# Minibinder variants against a Streptomyces MBL fold metallo-hydrolase

Target sequence: MSAHWEGRAQEPVRETGRGDPWETVAPGVVRRRLPRWDATVGAVRGDAGVLVVDTGSSLREGAAVRGGVRGLFGRAVTHIALTHPHFDHVLGTAAFAGVQVYGAVGMAELLDRSRDALRADAVAHGLPRDQAVEAADILVRPHHPVCGEVTLALGAAPGGERREVVLANVGPGHTGHDLAVLVPGEPDVVFCGDLVEESGEPQAGPDAHPARWPGALDRLLALGGEDAVYVPGHGALVDAAFVRRQREALRERFADRAE

Starting binder: DLIRRIQRFINDDDKDDDDWFDILLEYLEVMDDLDASDSDEDDESREEYSERLRRLFRELLHKFQRRQRRRLRADEFRRLRRRRRR

A model of the two together, with the target as the first chain:
């Protein structure tokens, strides 16, 4: 459960009314912090495909993300990567019907049997009930399970180099189904999902694997390396040093459960 | 007229993802307008219209998703056959 809501209900006002809500992370790589729950979505431009990372918390948010990316890049979204199966990252996915959707192996089956729980969690966090029912009822399941790594060839990046994006199953950790996205470039960019949290303490909900979470961060660090920009599921961009500090904090917090 | 547009889309296998997205945007706009209406007048009639519209939109999306899944399974089957030739 992505429950990083504390104190955020009123803050989205600062972002509204501004021109471009997208932050450039690297050439052809952008991210947006969505209002309400501060969930991050990403977008990656290639001349043969466009990848979106996570879809927001509702059909309305998904539609806004889809339209925004199309406007920003002048190209249709072709691929979606879902970092993990929590309401604020997946409930906008139906807005992209017809797009190829990737998720960690087992996520599709989980989403099939968890629609009621996902809806209930969204409502508990303040999503209007009719919007939560709507989004959960038509929830798009990943078409492509990722067990280890998959490379997506999106053609050329804006600078002409090959745009090859790596989707990596790095979990379990924050959930049983954590997928990271590496965008090689200058700099390399890693979309972390909620394995990494900058705006507050990482939240270990009922589906978390606390004893395995530090190992997931090891795999995340191996994927991105020392010089990458790491994009958390919530909060500001961070570096490898931040990710290591959070890994150590999680190791300490969960140490008495190692037995 | 949105209901009629959705019904035509449901019956037309040639409609693509851009056509669907146009419908989605209009649907969301209409639903927002219905939510913003004066709730003291014709609440039952407005609620009935909203429910019918939601039902039709869900039907449209489920049909479109089933079509997409069939295409992806067919593509995967062809890839597996190509791999076995080696």
């Amino acid at each position: 459960m992505s429950a990083h809501w504390e104190g955020r209900a009123q803050e989205p006002v600062r972002e509204t009314g501004r021109g471009d809500p997208w932050e450039t992370v690297a050439p052809g790589v952008v991210r947006r912090r969505l209002p309400r729950w501060d969930a991050t979505v990403g977008a990656v431009r290639g001349d043969a495909g466009v990848l979106v990372v996570d879809t927001g918390s509702s059909l309305r948010e998904g539609a806004a993300v889809r339209g925004g990316v199309r406007g920003l890049f002048g190209r249709a979204v072709t691929h979606i990567a879902l970092t993990h199966p929590h309401f604020d990252h997946v409930l906008g996915t139906a807005a992209f019907a017809g797009v190829q959707v990737y998720g960690a192996v087992g996520m599709a089956e989980l989403l099939d049997r968890s629609r009621d729980a996902l809806r209930a969690d969204a409502v508990a966090h303040g999503l209007p009930r009719d919007q939560a029912v709507e989004a959960a009822d038509i929830l798009v399941r990943p078409h492509h399970p990722v067990c280890g790594e998959v490379t997506l060839a999106l053609g050329a990046a804006p600078g002409g180099e090959r745009r090859e994006v790596v989707l990596a199953n790095v979990g379990p950790g924050h959930t049983g189904h954590d997928l990271a996205v590496l965008v090689p470039g200058e700099p390399d960019v890693v979309f972390c999902g909620d394995l990494v949290e900058e705006s507050g303490e990482p939240q270990a909900g009922p589906d978390a694997h606390p004893a395995r979470w530090p190992g997931a961060l090891d795999r995340l660090l191996a994927l991105g390396g020392e010089d990458a920009v790491y994009v958390p599921g919530h909060g500001a961009l961070v570096d490898a040093a931040f990710v290591r500090r959070q890994r150590e904090a999680l190791r300490e917090r969960f140490a008495d459960r190692a037995e | 007229d949105l209901i009629r547009r959705i019904q035509r889309f449901i019956n037309d296998d040639d409609k693509d993802d851009d056509d669907w997205f146009d419908i989605l945007l209009e649907y969301l706009e209409v639903m927002d307008d219905l939510d913003a209406s004066d709730s003291d007048e014709d609440d039952e009639s407005r609620e009935e219209y909203s429910e019918r519209l939601r039902r039709l939109f869900r039907e449209l999306l489920h049909k479109f998703q089933r079509r997409q899944r069939r295409r992806l399974r067919a593509d995967e089957f062809r890839r597996l056959r190509r791999r076995r030739r080696r």

All structures and binding outcomes here were predicted by computation, and none was measured in an experiment.

## 1. W20F and Q68Y

In the starting binder, the first template, W20 of helix 2 rested against target A95 and A97. Q68 of helix 3 touched the target's loop residue G98 and hydrogen-bonded to its backbone. With W20F and Q68Y in place, the binder was predicted to outperform the template.

F20 kept the contact with A97. Y68 lay along target G98, V99 and H143 and hydrogen-bonded to the backbone of Q100, while binder L24 gained a contact with target A63. The tyrosine probably helped by covering more loop surface while still offering a polar group, although the two mutations were not separated. Both were carried forward in the new template.

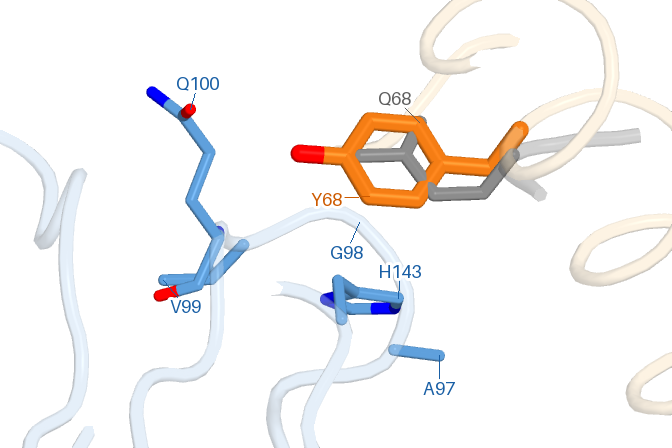
Q68Y near target A97, G98, V99, Q100 and H143, with the old side chain in gray, the new one in orange and target residues in blue. Each close-up shows one of several predicted models, with close polar atoms joined by dashes; only those that persist from model to model count as bonds in the text.

## 2. L24K and D32T

Both positions lay in binder helix 2, where L24 sat against target L59, A63 and A95, and D32 formed a salt bridge with target R60. The modelled binding of the L24K/D32T variant was much weaker than that of the template.

No reliable placement on the target emerged. Lysine would bring a charge into a nonpolar patch, and threonine could not replace the ion pair, so either mutation might have been responsible. Neither was kept.

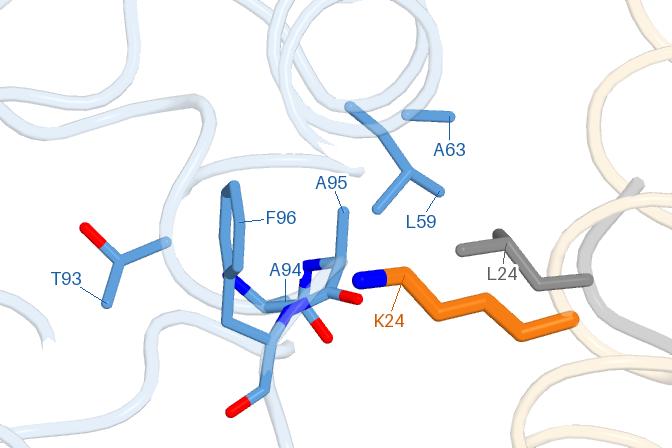
L24K, with the variant overlaid on the template's pose, near target L59, A63, T93, A94, A95 and F96.

## 3. L72F

L72, in binder helix 3, leaned against target H143. Predicted affinity following L72F turned out lower.

F72 reached target Q100, H143 and H144, but binder Y68 lost its contact with H143. The larger ring may have competed with the tyrosine for the same surface, so that touching more of the target brought no net benefit. The template was unchanged.

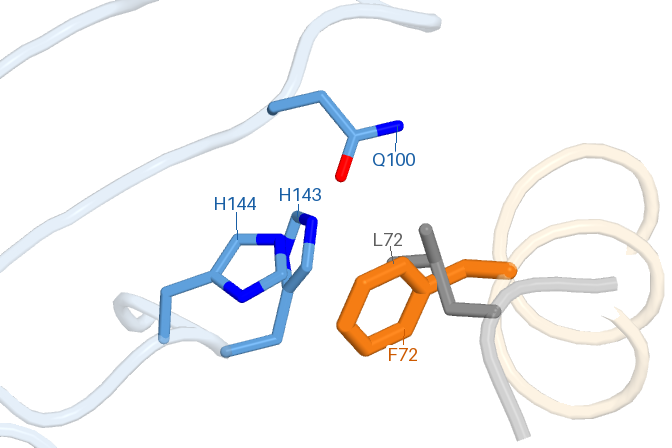
L72F beside target Q100, H143 and H144.

## 4. L24F

Binder L24 occupied the nonpolar patch formed by the target's helical residues L59, A63 and A95. Once L24F was in the sequence, the computed affinity fell sharply.

F24 retained those neighbours and added target A94. Elsewhere, binder D17 lost its salt bridge with target R66, and binder L72 came away from target H143. These distant losses suggested that the ring was too bulky for the patch and shifted the whole binder. Leucine was retained.

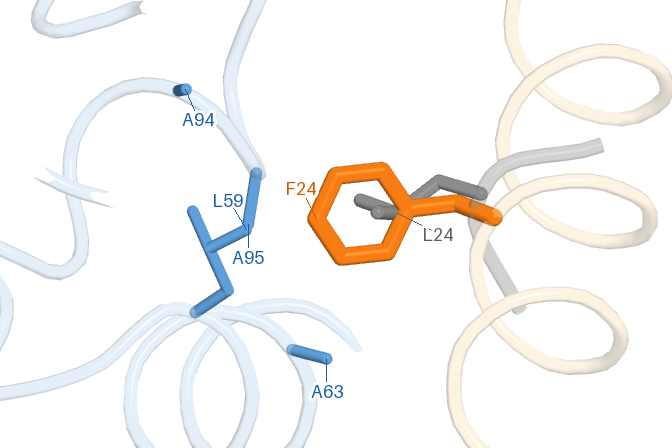
L24F among target L59, A63, A94 and A95.

## 5. Y27K and L72V

Y27, in binder helix 2, lay against target E134 and hydrogen-bonded to it, while binder L72 touched target H143. With Y27K and L72V in place, the binder underperformed the template in the prediction.

K27 formed a salt bridge with E134, and binder R54 also came to rest against that glutamate. V72 had no consistent contact with the target. The new ion pair apparently did not make up for losing the aromatic ring, the reach of leucine, or both. The pair was discarded.

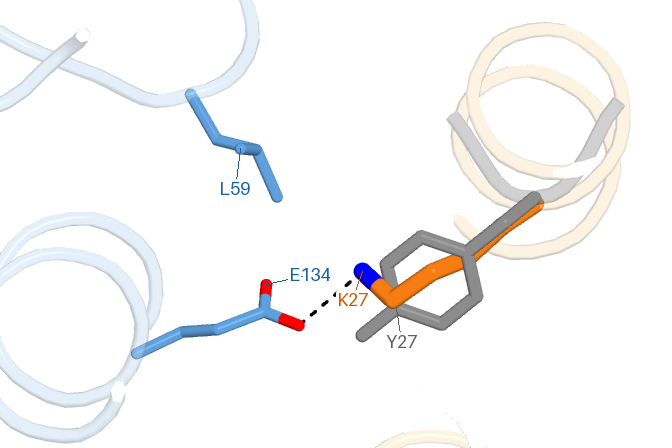
Y27K with target L59 and E134.

## 6. L72H

This variant put a polar ring at binder position 72, where leucine had met target H143. The binding computed for L72H was weaker than that of the template.

H72 hydrogen-bonded to target Q100 and touched both Q100 and H144, which are strand residues, but it no longer met H143. An exposed hydrogen bond competes with water and may have been worth less than the leucine's nonpolar contact. The mutation was not adopted.

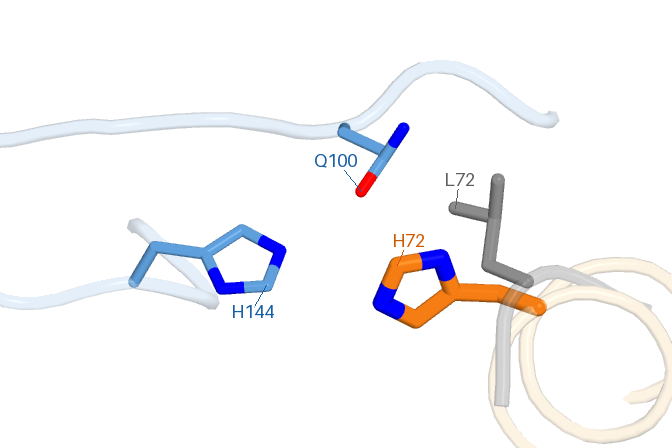
L72H beside target Q100 and H144, with the template overlaid on the variant's pose.

## 7. Y68R

Binder Y68 covered target G98, V99 and H143 and hydrogen-bonded to the backbone of Q100. Following Y68R, the modelled affinity was lower.

R68 touched only G98. Binder D17 also lost its salt bridge with target R66, and binder L24 its contact with target A63. A flexible, charged chain seemed a poor substitute for a flat ring on this loop, and the changes in helix 2 suggested that tyrosine helped seat the binder as a whole. Y68 stayed.

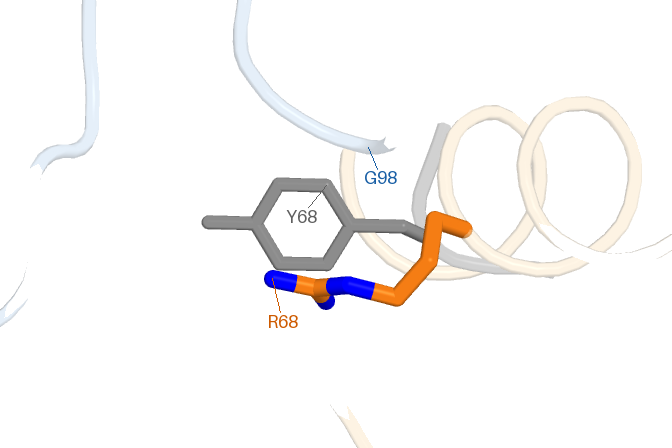
Y68R beside target G98, with the template overlaid on the variant's pose.

## 8. L72I

Binder L72, the neighbour of target H143, was exchanged for its isomer. Once L72I was in the sequence, affinity was expected to be lower.

I72 still touched H143, so the contacts did not explain the result. Isoleucine branches closer to the backbone and may have suited the helix or the local surface less well. The template kept leucine.

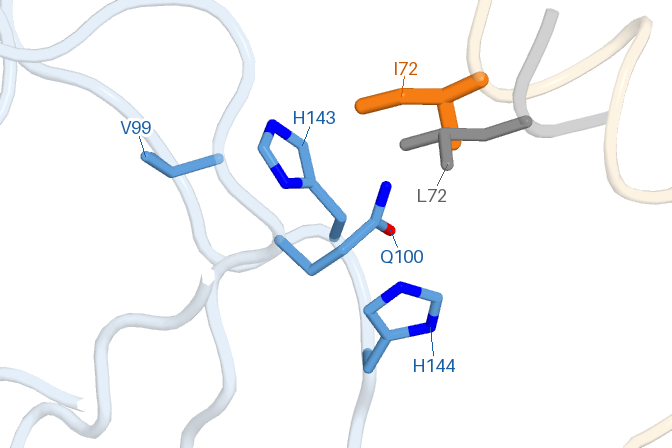
L72I near target V99, Q100, H143 and H144.

## 9. L24W and L28V

These leucines lay one turn apart in binder helix 2. L24 contacted target L59, A63 and A95, and L28 contacted target L59 and R60. With L24W and L28V in place, the binder was predicted to fall far short of the template.

The variant could not be positioned on the target with confidence. Crowding by tryptophan would be consistent with the L24F result, but the shorter valine could also have weakened the cover over L59. Both mutations were dropped.

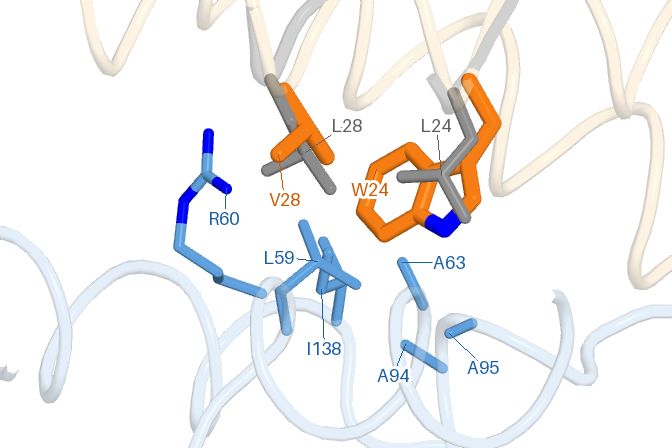
L24W and L28V, with the variant overlaid on the template's pose, near target L59, R60, A63, A94, A95 and I138.

## 10. R58T and L72A

In binder helix 3, R58 formed a salt bridge with target D137 and lay against target I138, while L72 touched target H143. Predicted binding of the R58T/L72A variant was weaker than the template's.

T58 stayed against I138 without the salt bridge, and A72 only grazed target Q100. Both side chains had become shorter, and this variant alone could not show which loss mattered. The template stood.

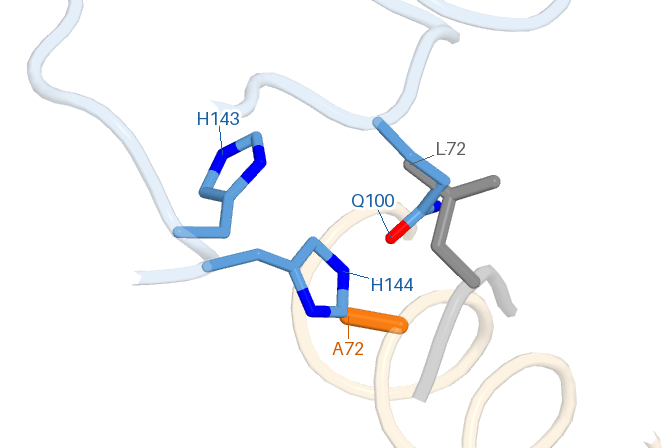
L72A near target Q100, H143 and H144, with the template overlaid on the variant's pose.

## 11. L28Q and E29A

Binder L28 rested on target L59 and R60, whereas the adjacent binder residue E29 made no lasting contact with the target. Computed affinity following L28Q and E29A turned out much lower.

No dependable bound arrangement was found. The polar glutamine was the likelier cause, since it replaced a leucine covering nonpolar surface, but an effect of E29A on the binder's charge or fold could not be excluded. Neither mutation was carried forward.

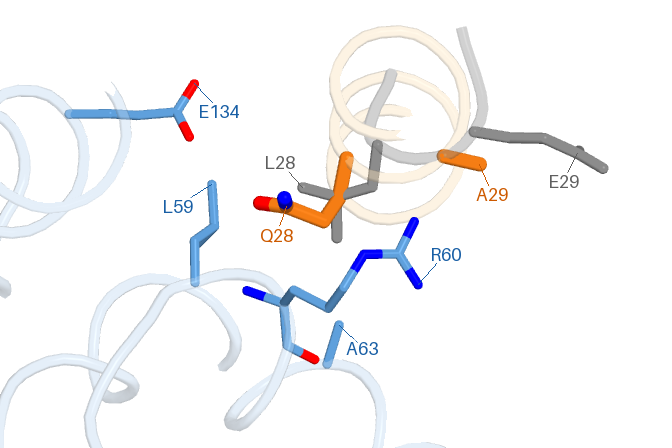
L28Q and E29A, with the variant overlaid on the template's pose, near target L59, R60, A63 and E134.

## 12. F21L and Y68F

F21, in binder helix 2, spanned A63, R66 and G67 of a target helix. Binder Y68 lay over target G98, V99 and H143, with a hydrogen bond to the Q100 backbone. Once F21L and Y68F were in the sequence, the predicted affinity dropped.

L21 reached only R66. F68 kept the tyrosine's neighbours but, lacking a hydroxyl, made no hydrogen bond. Small residues such as alanine and glycine leave a shallow surface that a ring can cover, so the loss could plausibly have come from either position. Both original residues remained.

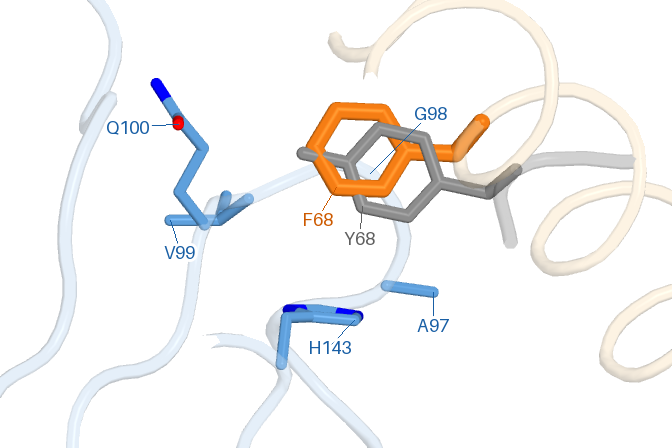
Y68F near target A97, G98, V99, Q100 and H143.

## 13. D32E and R54Q

Binder D32 was paired with target R60, and R54, in binder helix 3, only brushed target D130 and E134. With D32E and R54Q in place, the modelled binder underperformed the template by a wide margin.

E32 preserved the salt bridge, and Q54 had no persistent target contact. Such modest changes did not account for the size of the drop. Removing a positive charge near acidic target residues may have mattered, as may the longer acid at position 32. The pair was not kept.

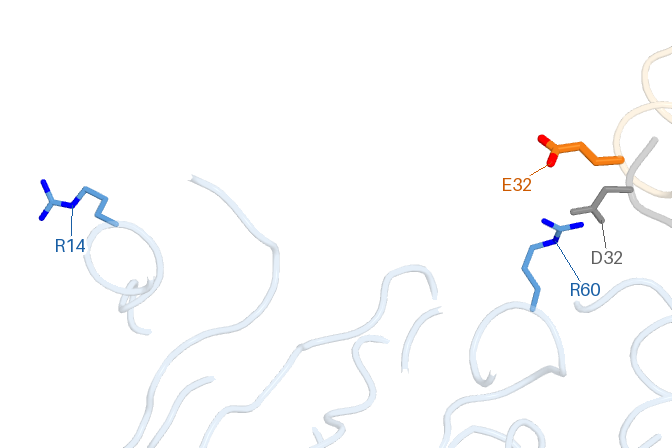
D32E with target R14 and R60.

## 14. F20A and R58Y

Binder F20 touched target A97, while binder R58 paired with target D137 and rested on I138. Binding of the F20A/R58Y variant was computed to be far weaker than that of the template.

A20 no longer held a contact with the target, Y58 touched I138 alone, and binder D17 lost its salt bridge with target R66. Removing the ring at position 20 may have loosened that end of helix 2, although a poor fit of tyrosine at 58 was also possible. The template was unchanged.

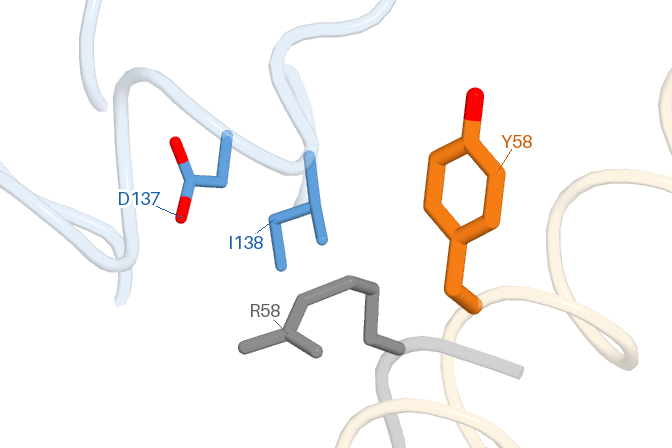
R58Y beside target D137 and I138.

## 15. L72A

The binder's L72, which lay against target H143, was shortened to alanine, this time alone. Predicted affinity following L72A was lower.

A72 made only a glancing contact with H143, probably because a methyl group was too short to cover it. This mutation could therefore have accounted for the decline in variant 10 without any penalty from R58T. Leucine stayed.

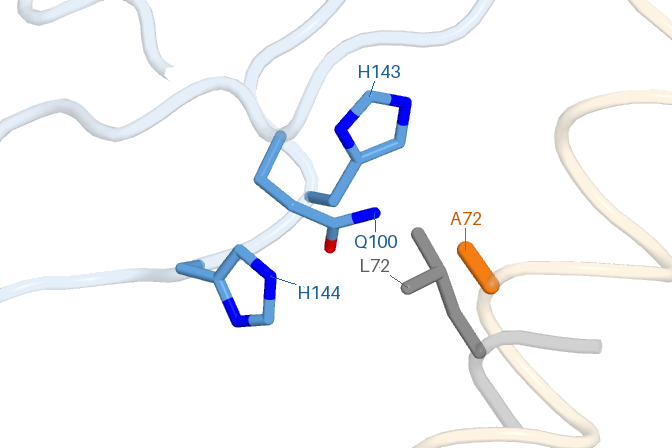
L72A near target Q100, H143 and H144.

## 16. R58H

Binder R58 bridged to target D137 and lay against target I138. Once R58H was in the sequence, the predicted affinity rose.

H58 kept the I138 contact and gave up the salt bridge, which was evidently dispensable. In this model, binder R54 formed a salt bridge with target E134. A compact ring may have suited the space beside I138, but the contacts did not settle the reason, since threonine and tyrosine had also touched I138 in their double mutants. R58H was carried forward.

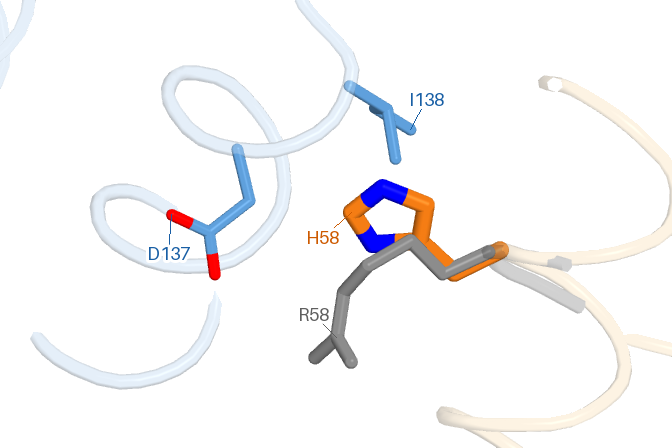
R58H beside target D137 and I138.

## The resulting design

Variant 16, carrying W20F, R58H and Q68Y, was the best design overall. It had a confidently modelled interface and was predicted to bind better than the starting binder.

Final sequence: DLIRRIQRFINDDDKDDDDFFDILLEYLEVMDDLDASDSDEDDESREEYSERLRRLFHELLHKFQRRYRRRLRADEFRRLRRRRRR

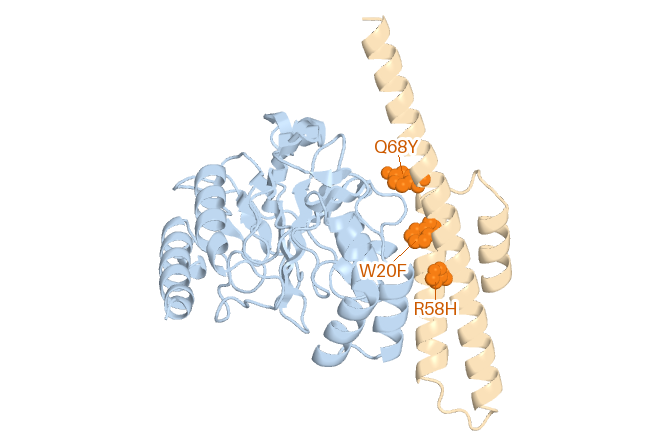
The final complex, with the target in pale blue, the binder in pale orange and side chains that differ from the start as orange spheres.

## What the predictions favored on this target

The predictions favored a closely fitted nonpolar centre, with binder L24 and L28 over target L59 and its neighbours. Phenylalanine at 24 was strongly disfavored, as were double mutants that put lysine or tryptophan at 24, or valine or glutamine at 28. Beside this centre, the best design kept rings at binder positions 20, 21 and 27, facing target A95/A97, A63/R66/G67 and E134 respectively, although only double mutants tested them.

Along helix 3, the models preferred tyrosine at binder position 68, with its ring on the target's G98–V99 loop and a hydrogen bond to the Q100 backbone. Leucine at 72, against target H143, did better than aromatic, smaller or isomeric replacements. Histidine was preferred to arginine at 58, against target I138. Binder L61, F64 and Q65 filled out this face but were never varied.

Around the edge, the favored design paired binder D17, D18 and D32 with target R66, R70 and R60, and binder R54 with target E134. Extra contacts or salt bridges did not by themselves improve predicted binding. The main things to avoid appeared to be bulk or polarity in the leucine centre, loss of the flanking rings, and any replacement of L72.